A tyrosine ends the target's chain, just beyond a pair of phenylalanines, giving a largely helical protein an aromatic tail. The target is a DUF4398 domain-containing protein from Hymenobacter setariae, and the binder is an 87-residue helical minibinder.

Target sequence: MPKYLLLLALLALGACHSQDSSVPAIVRAAVAQAQRDSAKAARLDRTARYYRDLGQTYEDSATLYHLQSTHVKAQITAADSATLQRFFAGY

Starting binder: SPMVREYIKTMRVLRRELEALVEEAEEEGLSKEEKEEIKKSALSLLTEIAFVIQEAEKNGGFDNPEAREEKRILVKKAKIILKLINQ

The two are predicted to dock like this:
């Protein structure tokens, strides 16, 4: 079992026992950070699986390559908030 | 159509990523730096969604009702994250 998973379990047990406010703020902050890091890792993992699935599924190569190009283009040249608000408001 | 199936598959993946990002954005105790990182990720993801919708519209992908429903859900969640990152 990875040691940070064990650490997270121990910190969660501490938070469960601290139904009062005596649990040190450092422990609660560490648990919250670990939870946010886990969510970020899960999001990156889903993005990696998305890219792998597109690369592994070869059924219409023109469509697949276009969608992969769209993904890369969005990473390099993200639109600003105002432009996106206008786009989605039209729906 | 293999083309429409690929649009639906892609939109479903993007919806799941958007849902995860909304959950992250709704967490309490986010630092200023964490909020900026979420905003950057959201702008990139929303840009990809907009490109996919535009391409599907150009190619008749929304003649299919399943694809139209995925677009509707994506647009709804896109509006939610835009409100969250502009707070």
């Amino acid at each position: 079992m990875p040691k940070y998973l064990l650490l997270l379990a121990l910190l969660a047990l501490g938070a469960c026992h601290s139904q009062d406010s005596s649990v040190p703020a450092i422990v609660r902050a560490a648990v919250a950070q670990a939870q946010r890091d886990s969510a970020k890792a899960a999001r990156l993992d889903r993005t990696a699986r998305y890219y792998r699935d597109l690369g592994q599924t070869y059924e219409d190569s023109a469509t697949l390559y276009h969608l992969q190009s769209t993904h890369v283009k969005a990473q390099i040249t993200a639109a600003d908030s105002a432009t996106l608000q206008r786009f989605f408001a039209g729906y | 159509s293999p083309m429409v199936r690929e649009y639906i598959k892609t939109m479903r993946v993007l919806r799941r990523e958007l849902e995860a990002l909304v959950e992250e954005a709704e967490e309490e105790g986010l630092s200023k730096e964490e909020k900026e990182e979420i905003k950057k990720s959201a702008l990139s993801l929303l840009t990809e969604i907009a490109f996919v919708i535009q391409e599907a519209e150009k190619n008749g992908g929304f003649d299919n009702p399943e694809a139209r429903e995925e677009k509707r859900i994506l647009v709804k969640k896109a509006k939610i994250i835009l409100k969250l990152i502009n707070q």

All structures and binding effects here are model predictions, and experiments might show otherwise. Each trial mutates the incumbent, the best design so far, and is judged against it. The starting design has no reliably predicted position on the target.

## Trial 1: position 10

Thr10 to Ile brings no departure from the incumbent in predicted affinity. The mutation trades a hydroxyl in the binder's first helix for a larger, hydrophobic branch. Neither version docks convincingly, so there are no contacts to compare, and Thr10 stays.

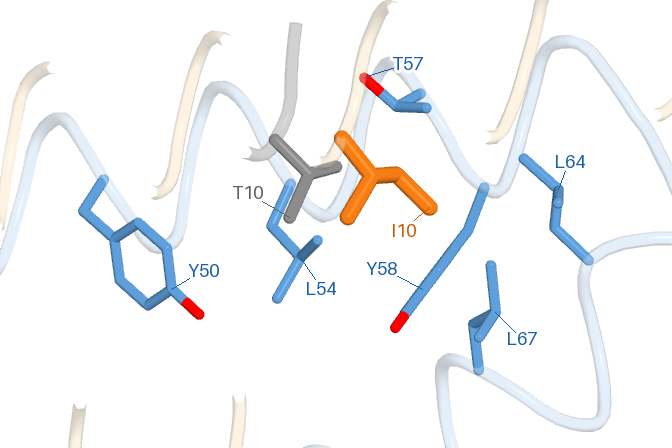
Thr10 to Ile with target Tyr50, Leu54, Leu64 and Leu67; in the close-ups, the old side chain is gray, the new one orange and the target's residues blue. Throughout, dashed lines are the polar contacts of just the one model drawn; a bond that most other predictions lack is treated as absent in the text.

## Trial 2: positions 43 and 57

The variant combining Leu43 to Asp and Glu57 to Ala shows a predicted loss in affinity. The second helix gains an acid at one position and loses one at another. With the binder's placement uncertain before and after, contacts cannot explain the loss. Both mutations are dropped.

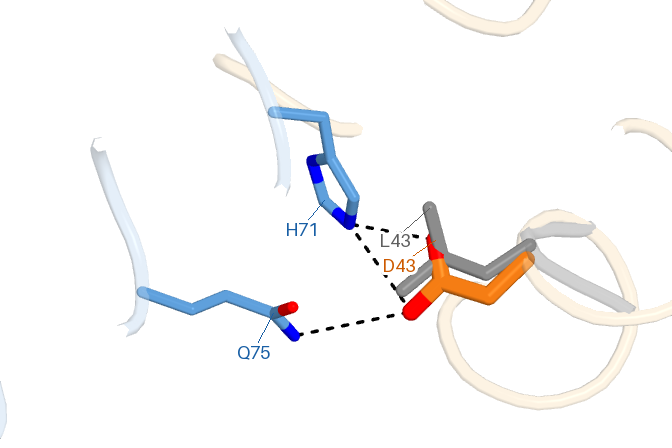
Leu43 to Asp with target His71 and Gln75, the old binder laid onto the new pose.

## Trial 3: positions 50 and 51

Introducing Ala50 to Val and Phe51 to Tyr leaves predicted affinity about the same. These neighbors in the second helix gain a little bulk and a hydroxyl, respectively, but the binder still finds no dependable site. Neither is kept.

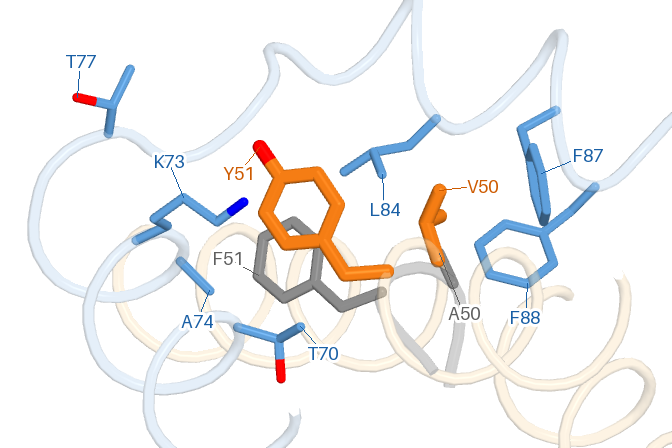
Phe51 to Tyr and Ala50 to Val with target Lys73, Ala74, Thr77, Leu84 and Phe87.

## Trial 4: positions 50 and 55

With Ala50 to Pro and Glu55 to Met, the binder's modelled hold on the target is weaker. Docking remains unresolved. Proline lacks a backbone NH and may disrupt the second helix, though its effect cannot be separated from the methionine's. The starting design remains the incumbent.

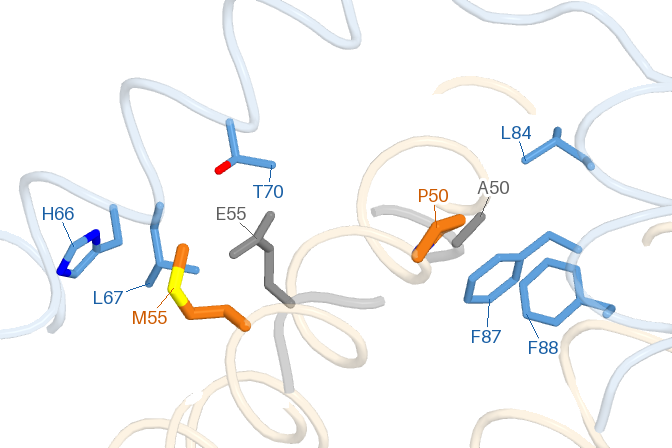
Ala50 to Pro and Glu55 to Met with target His66, Thr70, Leu84 and Phe87.

## Trial 5: position 48

With Glu48 to Gln, predicted binding improves greatly over the incumbent. The binder now takes up a well-defined position. Gln48, in the second helix, hydrogen-bonds to the target's Thr70 and the backbone of its Leu67, while resting against Thr70 and His71.

Glutamine is nearly the same shape as glutamate, but it is neutral and its amide can donate a hydrogen bond to a backbone carbonyl. That probably suits this stretch of target helix better than a charged acceptor does. Gln48 is carried forward.

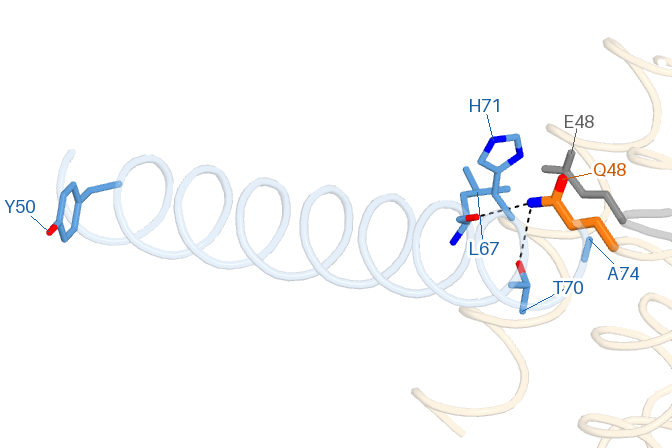
Glu48 to Gln with target Leu67, Thr70, His71 and Ala74.

## Trial 6: position 50

For Ala50 to Arg, we'd expect weaker binding than the incumbent's. Both side chains lie against the target's Phe87. Nearby, binder Thr47 leaves the sides of target Thr77 and Ala79, touching Ala78 and hydrogen-bonding to the Ala79 backbone instead, and binder Phe51 loses Thr77. A long, charged side chain may be awkward beside this aromatic surface. Ala50 stays.

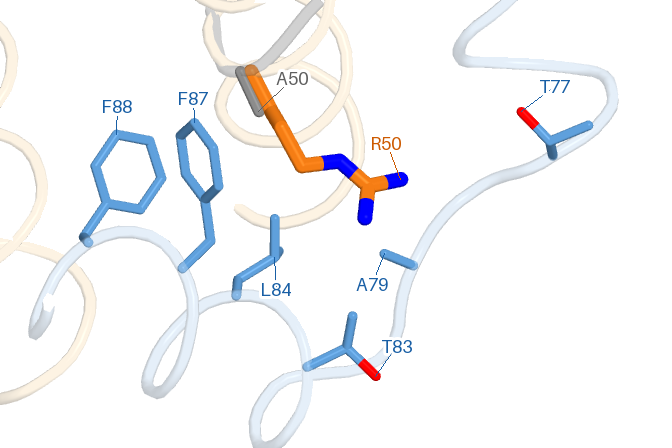
Ala50 to Arg with target Thr77, Ala79, Leu84 and Phe87.

## Trial 7: position 50

Ala50 to Tyr brings a steep decline from the incumbent in predicted affinity. Where alanine sits against the target's Phe87, tyrosine leaves the whole binder without a reliable placement. Together with the arginine result, this suggests little room for a large side chain, even an aromatic one. The mutation is discarded.

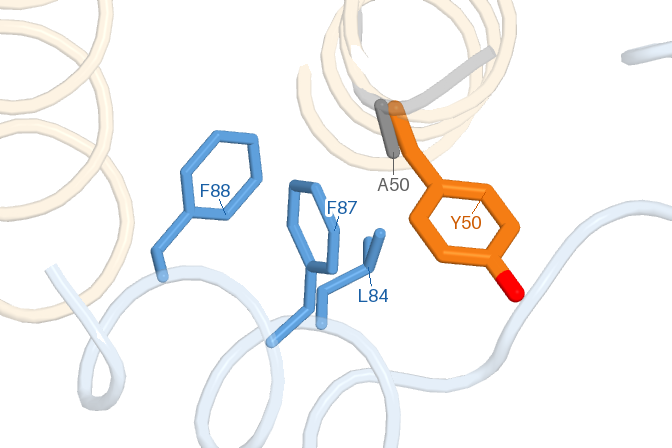
Ala50 to Tyr with target Leu84, Phe87 and Phe88.

## Trial 8: positions 55 and 82

The variant with Glu55 to Met and Leu82 to Lys shows a large predicted loss in affinity. In the incumbent, Glu55 only grazes target His66 and Thr70, while Leu82, in the third helix, nestles against target Leu84 and Gln85. The variant no longer docks with any certainty. Charging a hydrophobic contact is a plausible cause, but the methionine may contribute too. Neither is retained.

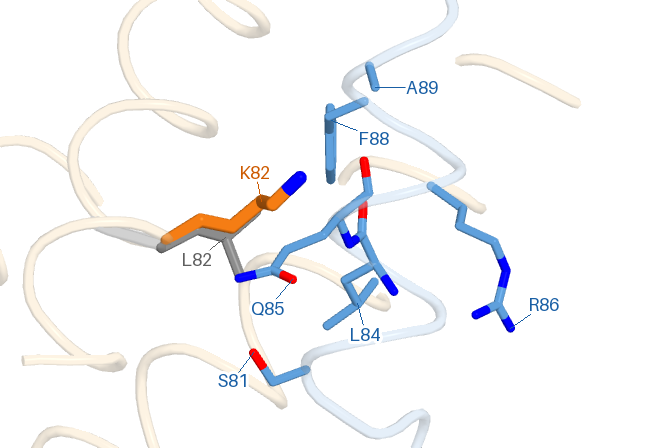
Leu82 to Lys with target Leu84, Gln85 and Phe88, the variant laid onto the earlier design's pose.

## Trial 9: position 82

Introducing Leu82 to Glu sharply decreases predicted affinity. This mutation alone replaces the leucine that meets target Leu84 and Gln85, and the defined binding mode disappears. Since variants with either charge here fare badly, the position probably needs a nonpolar side chain. Leu82 stays.

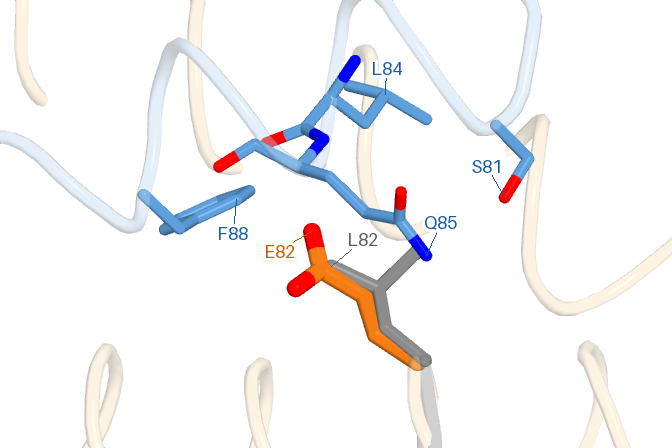
Leu82 to Glu with target Leu84, Gln85 and Phe88, the variant laid onto the earlier design's pose.

## Trial 10: position 48

In the Gln48 to Ile variant, the binder's modelled hold is much weaker. Isoleucine cannot reproduce the side-chain hydrogen bonds to target Thr70 and the Leu67 backbone, and the binder's position becomes uncertain. Being neutral is evidently not enough here; the amide itself seems to matter. Gln48 remains.

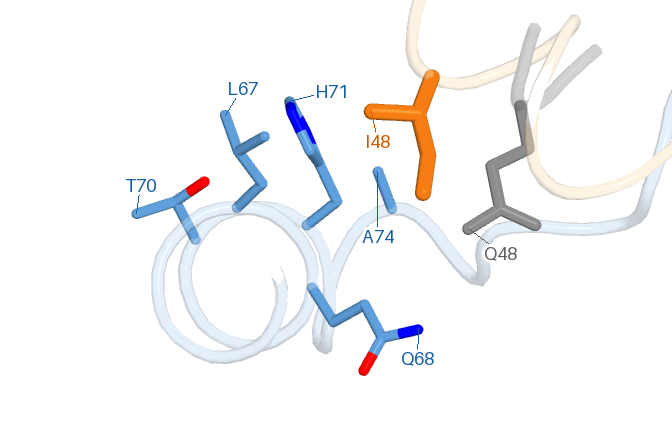
Gln48 to Ile with target Leu67, Thr70, His71 and Ala74.

## Trial 11: position 47

With Thr47 to Tyr, predicted binding deteriorates badly. Thr47, in the second helix, tucks against target Ala74, Thr77 and Ala79, where a helix gives way to a loop. The tyrosine variant cannot be placed reliably, perhaps because its ring is too large for so close an approach. Thr47 is kept.

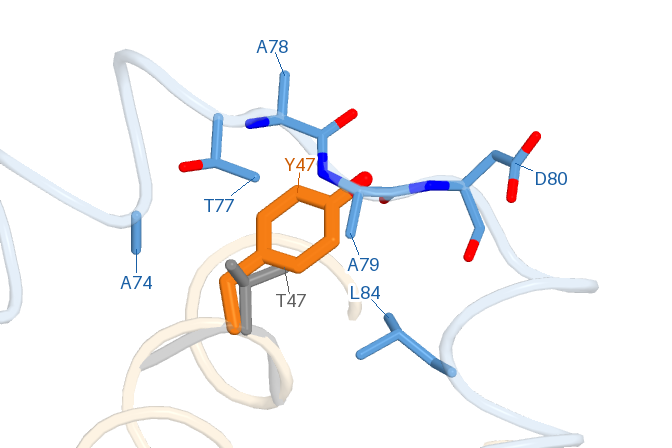
Thr47 to Tyr with target Ala74, Thr77 and Ala79, the variant laid onto the earlier design's pose.

## Trial 12: positions 44 and 71

For Ser44 to Ile with Lys71 to Arg, we'd expect stronger binding than the incumbent's. Ser44, in the second helix, merely brushes target His71, Ala74 and Gln75, whereas isoleucine makes firm contact with Ala74 and Gln75. In the third helix, Arg71 leans on target Tyr91 as the lysine did.

Binder Leu43 loses target Leu84, and Thr47 shifts toward Ala78 and the Ala79 backbone just as in trial 6, so that shift alone does not track the outcome. Better filling at position 44 is a plausible source of the gain, but neither mutation is tested alone. Both are carried forward.

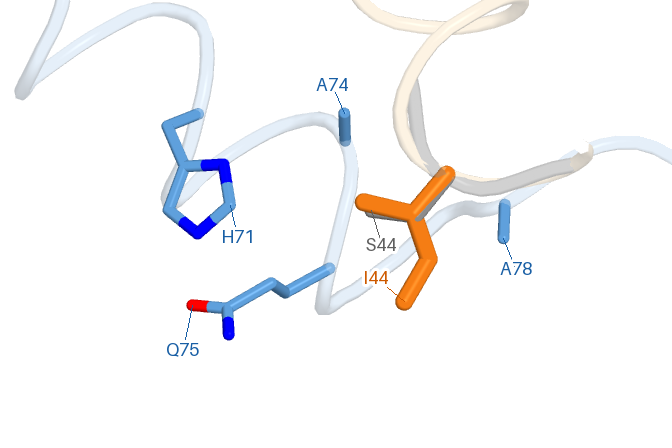
Ser44 to Ile with target His71, Ala74 and Gln75, the old binder laid onto the new pose.

## Trial 13: position 6

Glu6 to Met brings an improvement over the incumbent in predicted affinity. Glu6, in the first helix, touches target Ala62 and hydrogen-bonds to both the side chain and backbone of Thr63. Methionine gives up those bonds, keeps Ala62 and reaches His66, while binder Lys9 gains contact with Thr63.

A flexible, nonpolar side chain may cover this surface better, and removing an acid near the target's Glu59 and Asp60 may also help. Met6 joins the incumbent.

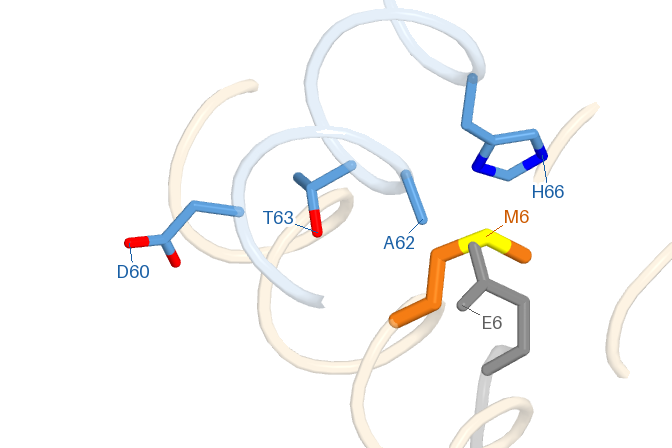
Glu6 to Met with target Asp60, Ala62, Thr63 and His66.

## Trial 14: positions 44 and 55

The variant with Ile44 to Leu and Glu55 to Tyr shows a predicted loss in affinity. Leucine touches target Ala78 in place of Ala74 and Gln75. Glu55, which in this incumbent hydrogen-bonds to target His66, becomes a tyrosine that only rests against it.

Binder Tyr7 and Val52 also lose contact with His66, and Thr10 loses its hydrogen bond to it, although Met6 picks up Thr63. The ring may disturb the group around His66, but the change at position 44 could equally be responsible. Both are dropped.

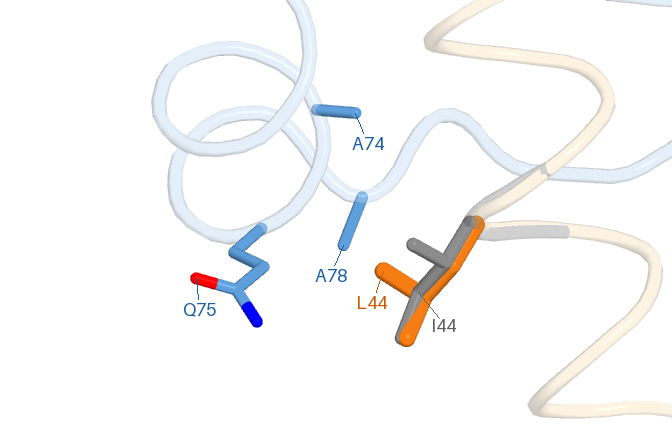
Ile44 to Leu with target Ala74, Gln75 and Ala78, the old binder laid onto the new pose.

## Trial 15: positions 10 and 48

Introducing Thr10 to Arg and Gln48 to Trp greatly decreases predicted affinity. In the incumbent, Thr10 hydrogen-bonds to target His66 and lies against His66 and Leu67, while Gln48 bonds to Thr70 and the Leu67 backbone. With much larger side chains at both positions, no trustworthy complex emerges. Crowding or the missing amide could explain this, and neither mutation is kept.

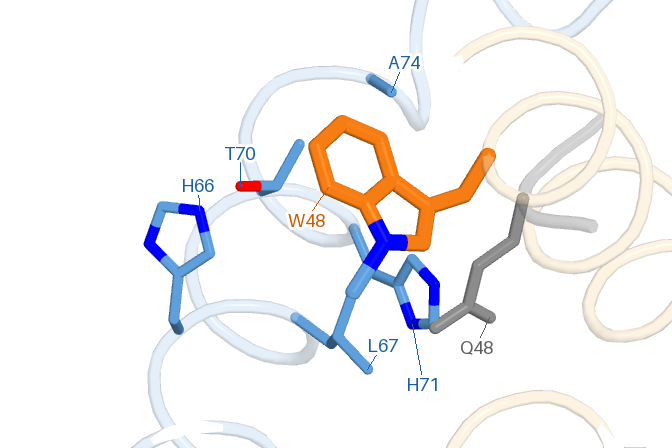
Gln48 to Trp with target Leu67, Thr70, His71 and Ala74.

## Trial 16: position 48

In the Gln48 to Glu variant, the binder's modelled hold is far weaker. The restored glutamate still touches target Thr70 and His71, and it hydrogen-bonds to both and to the His71 backbone, but the bond to the Leu67 backbone is gone. Elsewhere, binder Val13 meets target Tyr50 and binder Glu24 forms a salt bridge with target Arg43, hinting at a shifted binder.

These new contacts do not compensate. As in trial 5, the likely distinction is a neutral amide that can donate to a backbone carbonyl. Gln48 stays.

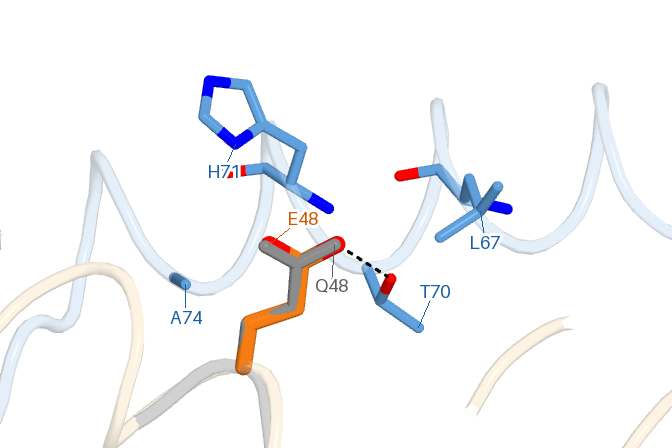
Gln48 to Glu with target Leu67, Thr70 and His71, the old binder laid onto the new pose.

## Trial 17: position 75

With Val75 to Asn, predicted binding deteriorates relative to the incumbent. Valine, in the third helix, touches both target Phe88 and Tyr91, while asparagine keeps only Tyr91. A polar amide is probably a poorer partner for these rings than a nonpolar branch. Val75 is retained.

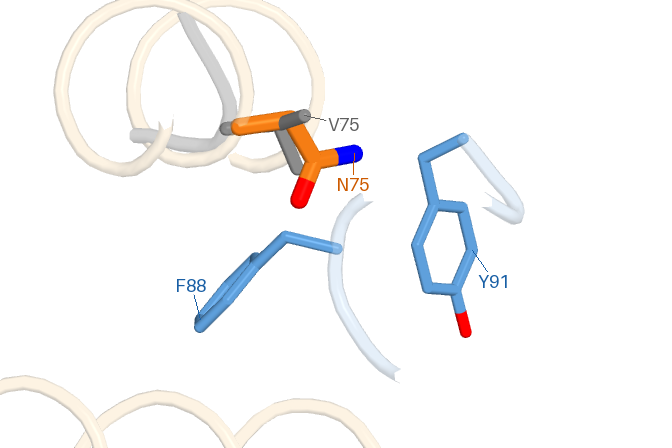
Val75 to Asn with target Phe88 and Tyr91.

## What the predictions favor

The best design is the one from trial 13, carrying Glu6 to Met, Ser44 to Ile, Glu48 to Gln and Lys71 to Arg. It has a confidently modelled interface and far better predicted binding than the start.

Final binder: SPMVRMYIKTMRVLRRELEALVEEAEEEGLSKEEKEEIKKSALILLTQIAFVIQEAEKNGGFDNPEAREERRILVKKAKIILKLINQ

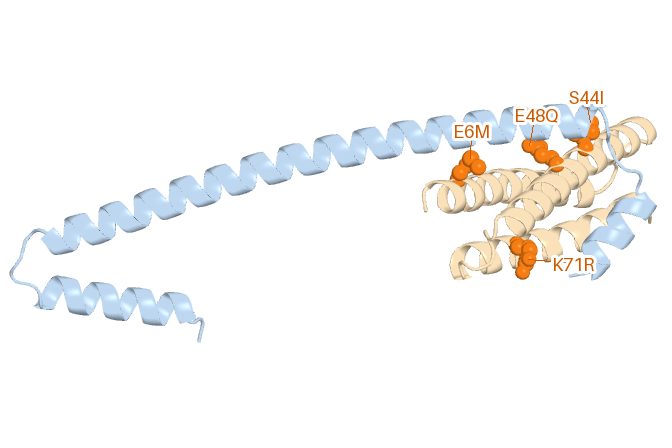
The whole final complex, with the target pale blue, the binder pale orange and the side chains that differ from the start as orange spheres.

Along the target helix from Glu59 to Gln75, the predictions most clearly favor glutamine at binder position 48, bonding to Thr70 and the Leu67 backbone. Nonpolar side chains flank it: Met6 against Ala62 and His66, and Ile44, supported only as part of a pair, against Ala74 and Gln75. Binder Thr10 and Glu55 hydrogen-bond to His66. Binder Arg5 and Lys9 form salt bridges with the acidic Glu59 and Asp60 patch, though no trial tests them.

Toward the target's tail, the predictions favor compact side chains on the binder's second helix, with Thr47 beside the loop and Ala50 against Phe87. On the third helix they favor hydrophobic ones, with Val75 against Phe88 and Tyr91, and Leu82 against Leu84 and Gln85. The changes to avoid, on these predictions, are losing the amide at 48, adding large side chains at 47 or 50, making 75 polar and putting a charge at 82.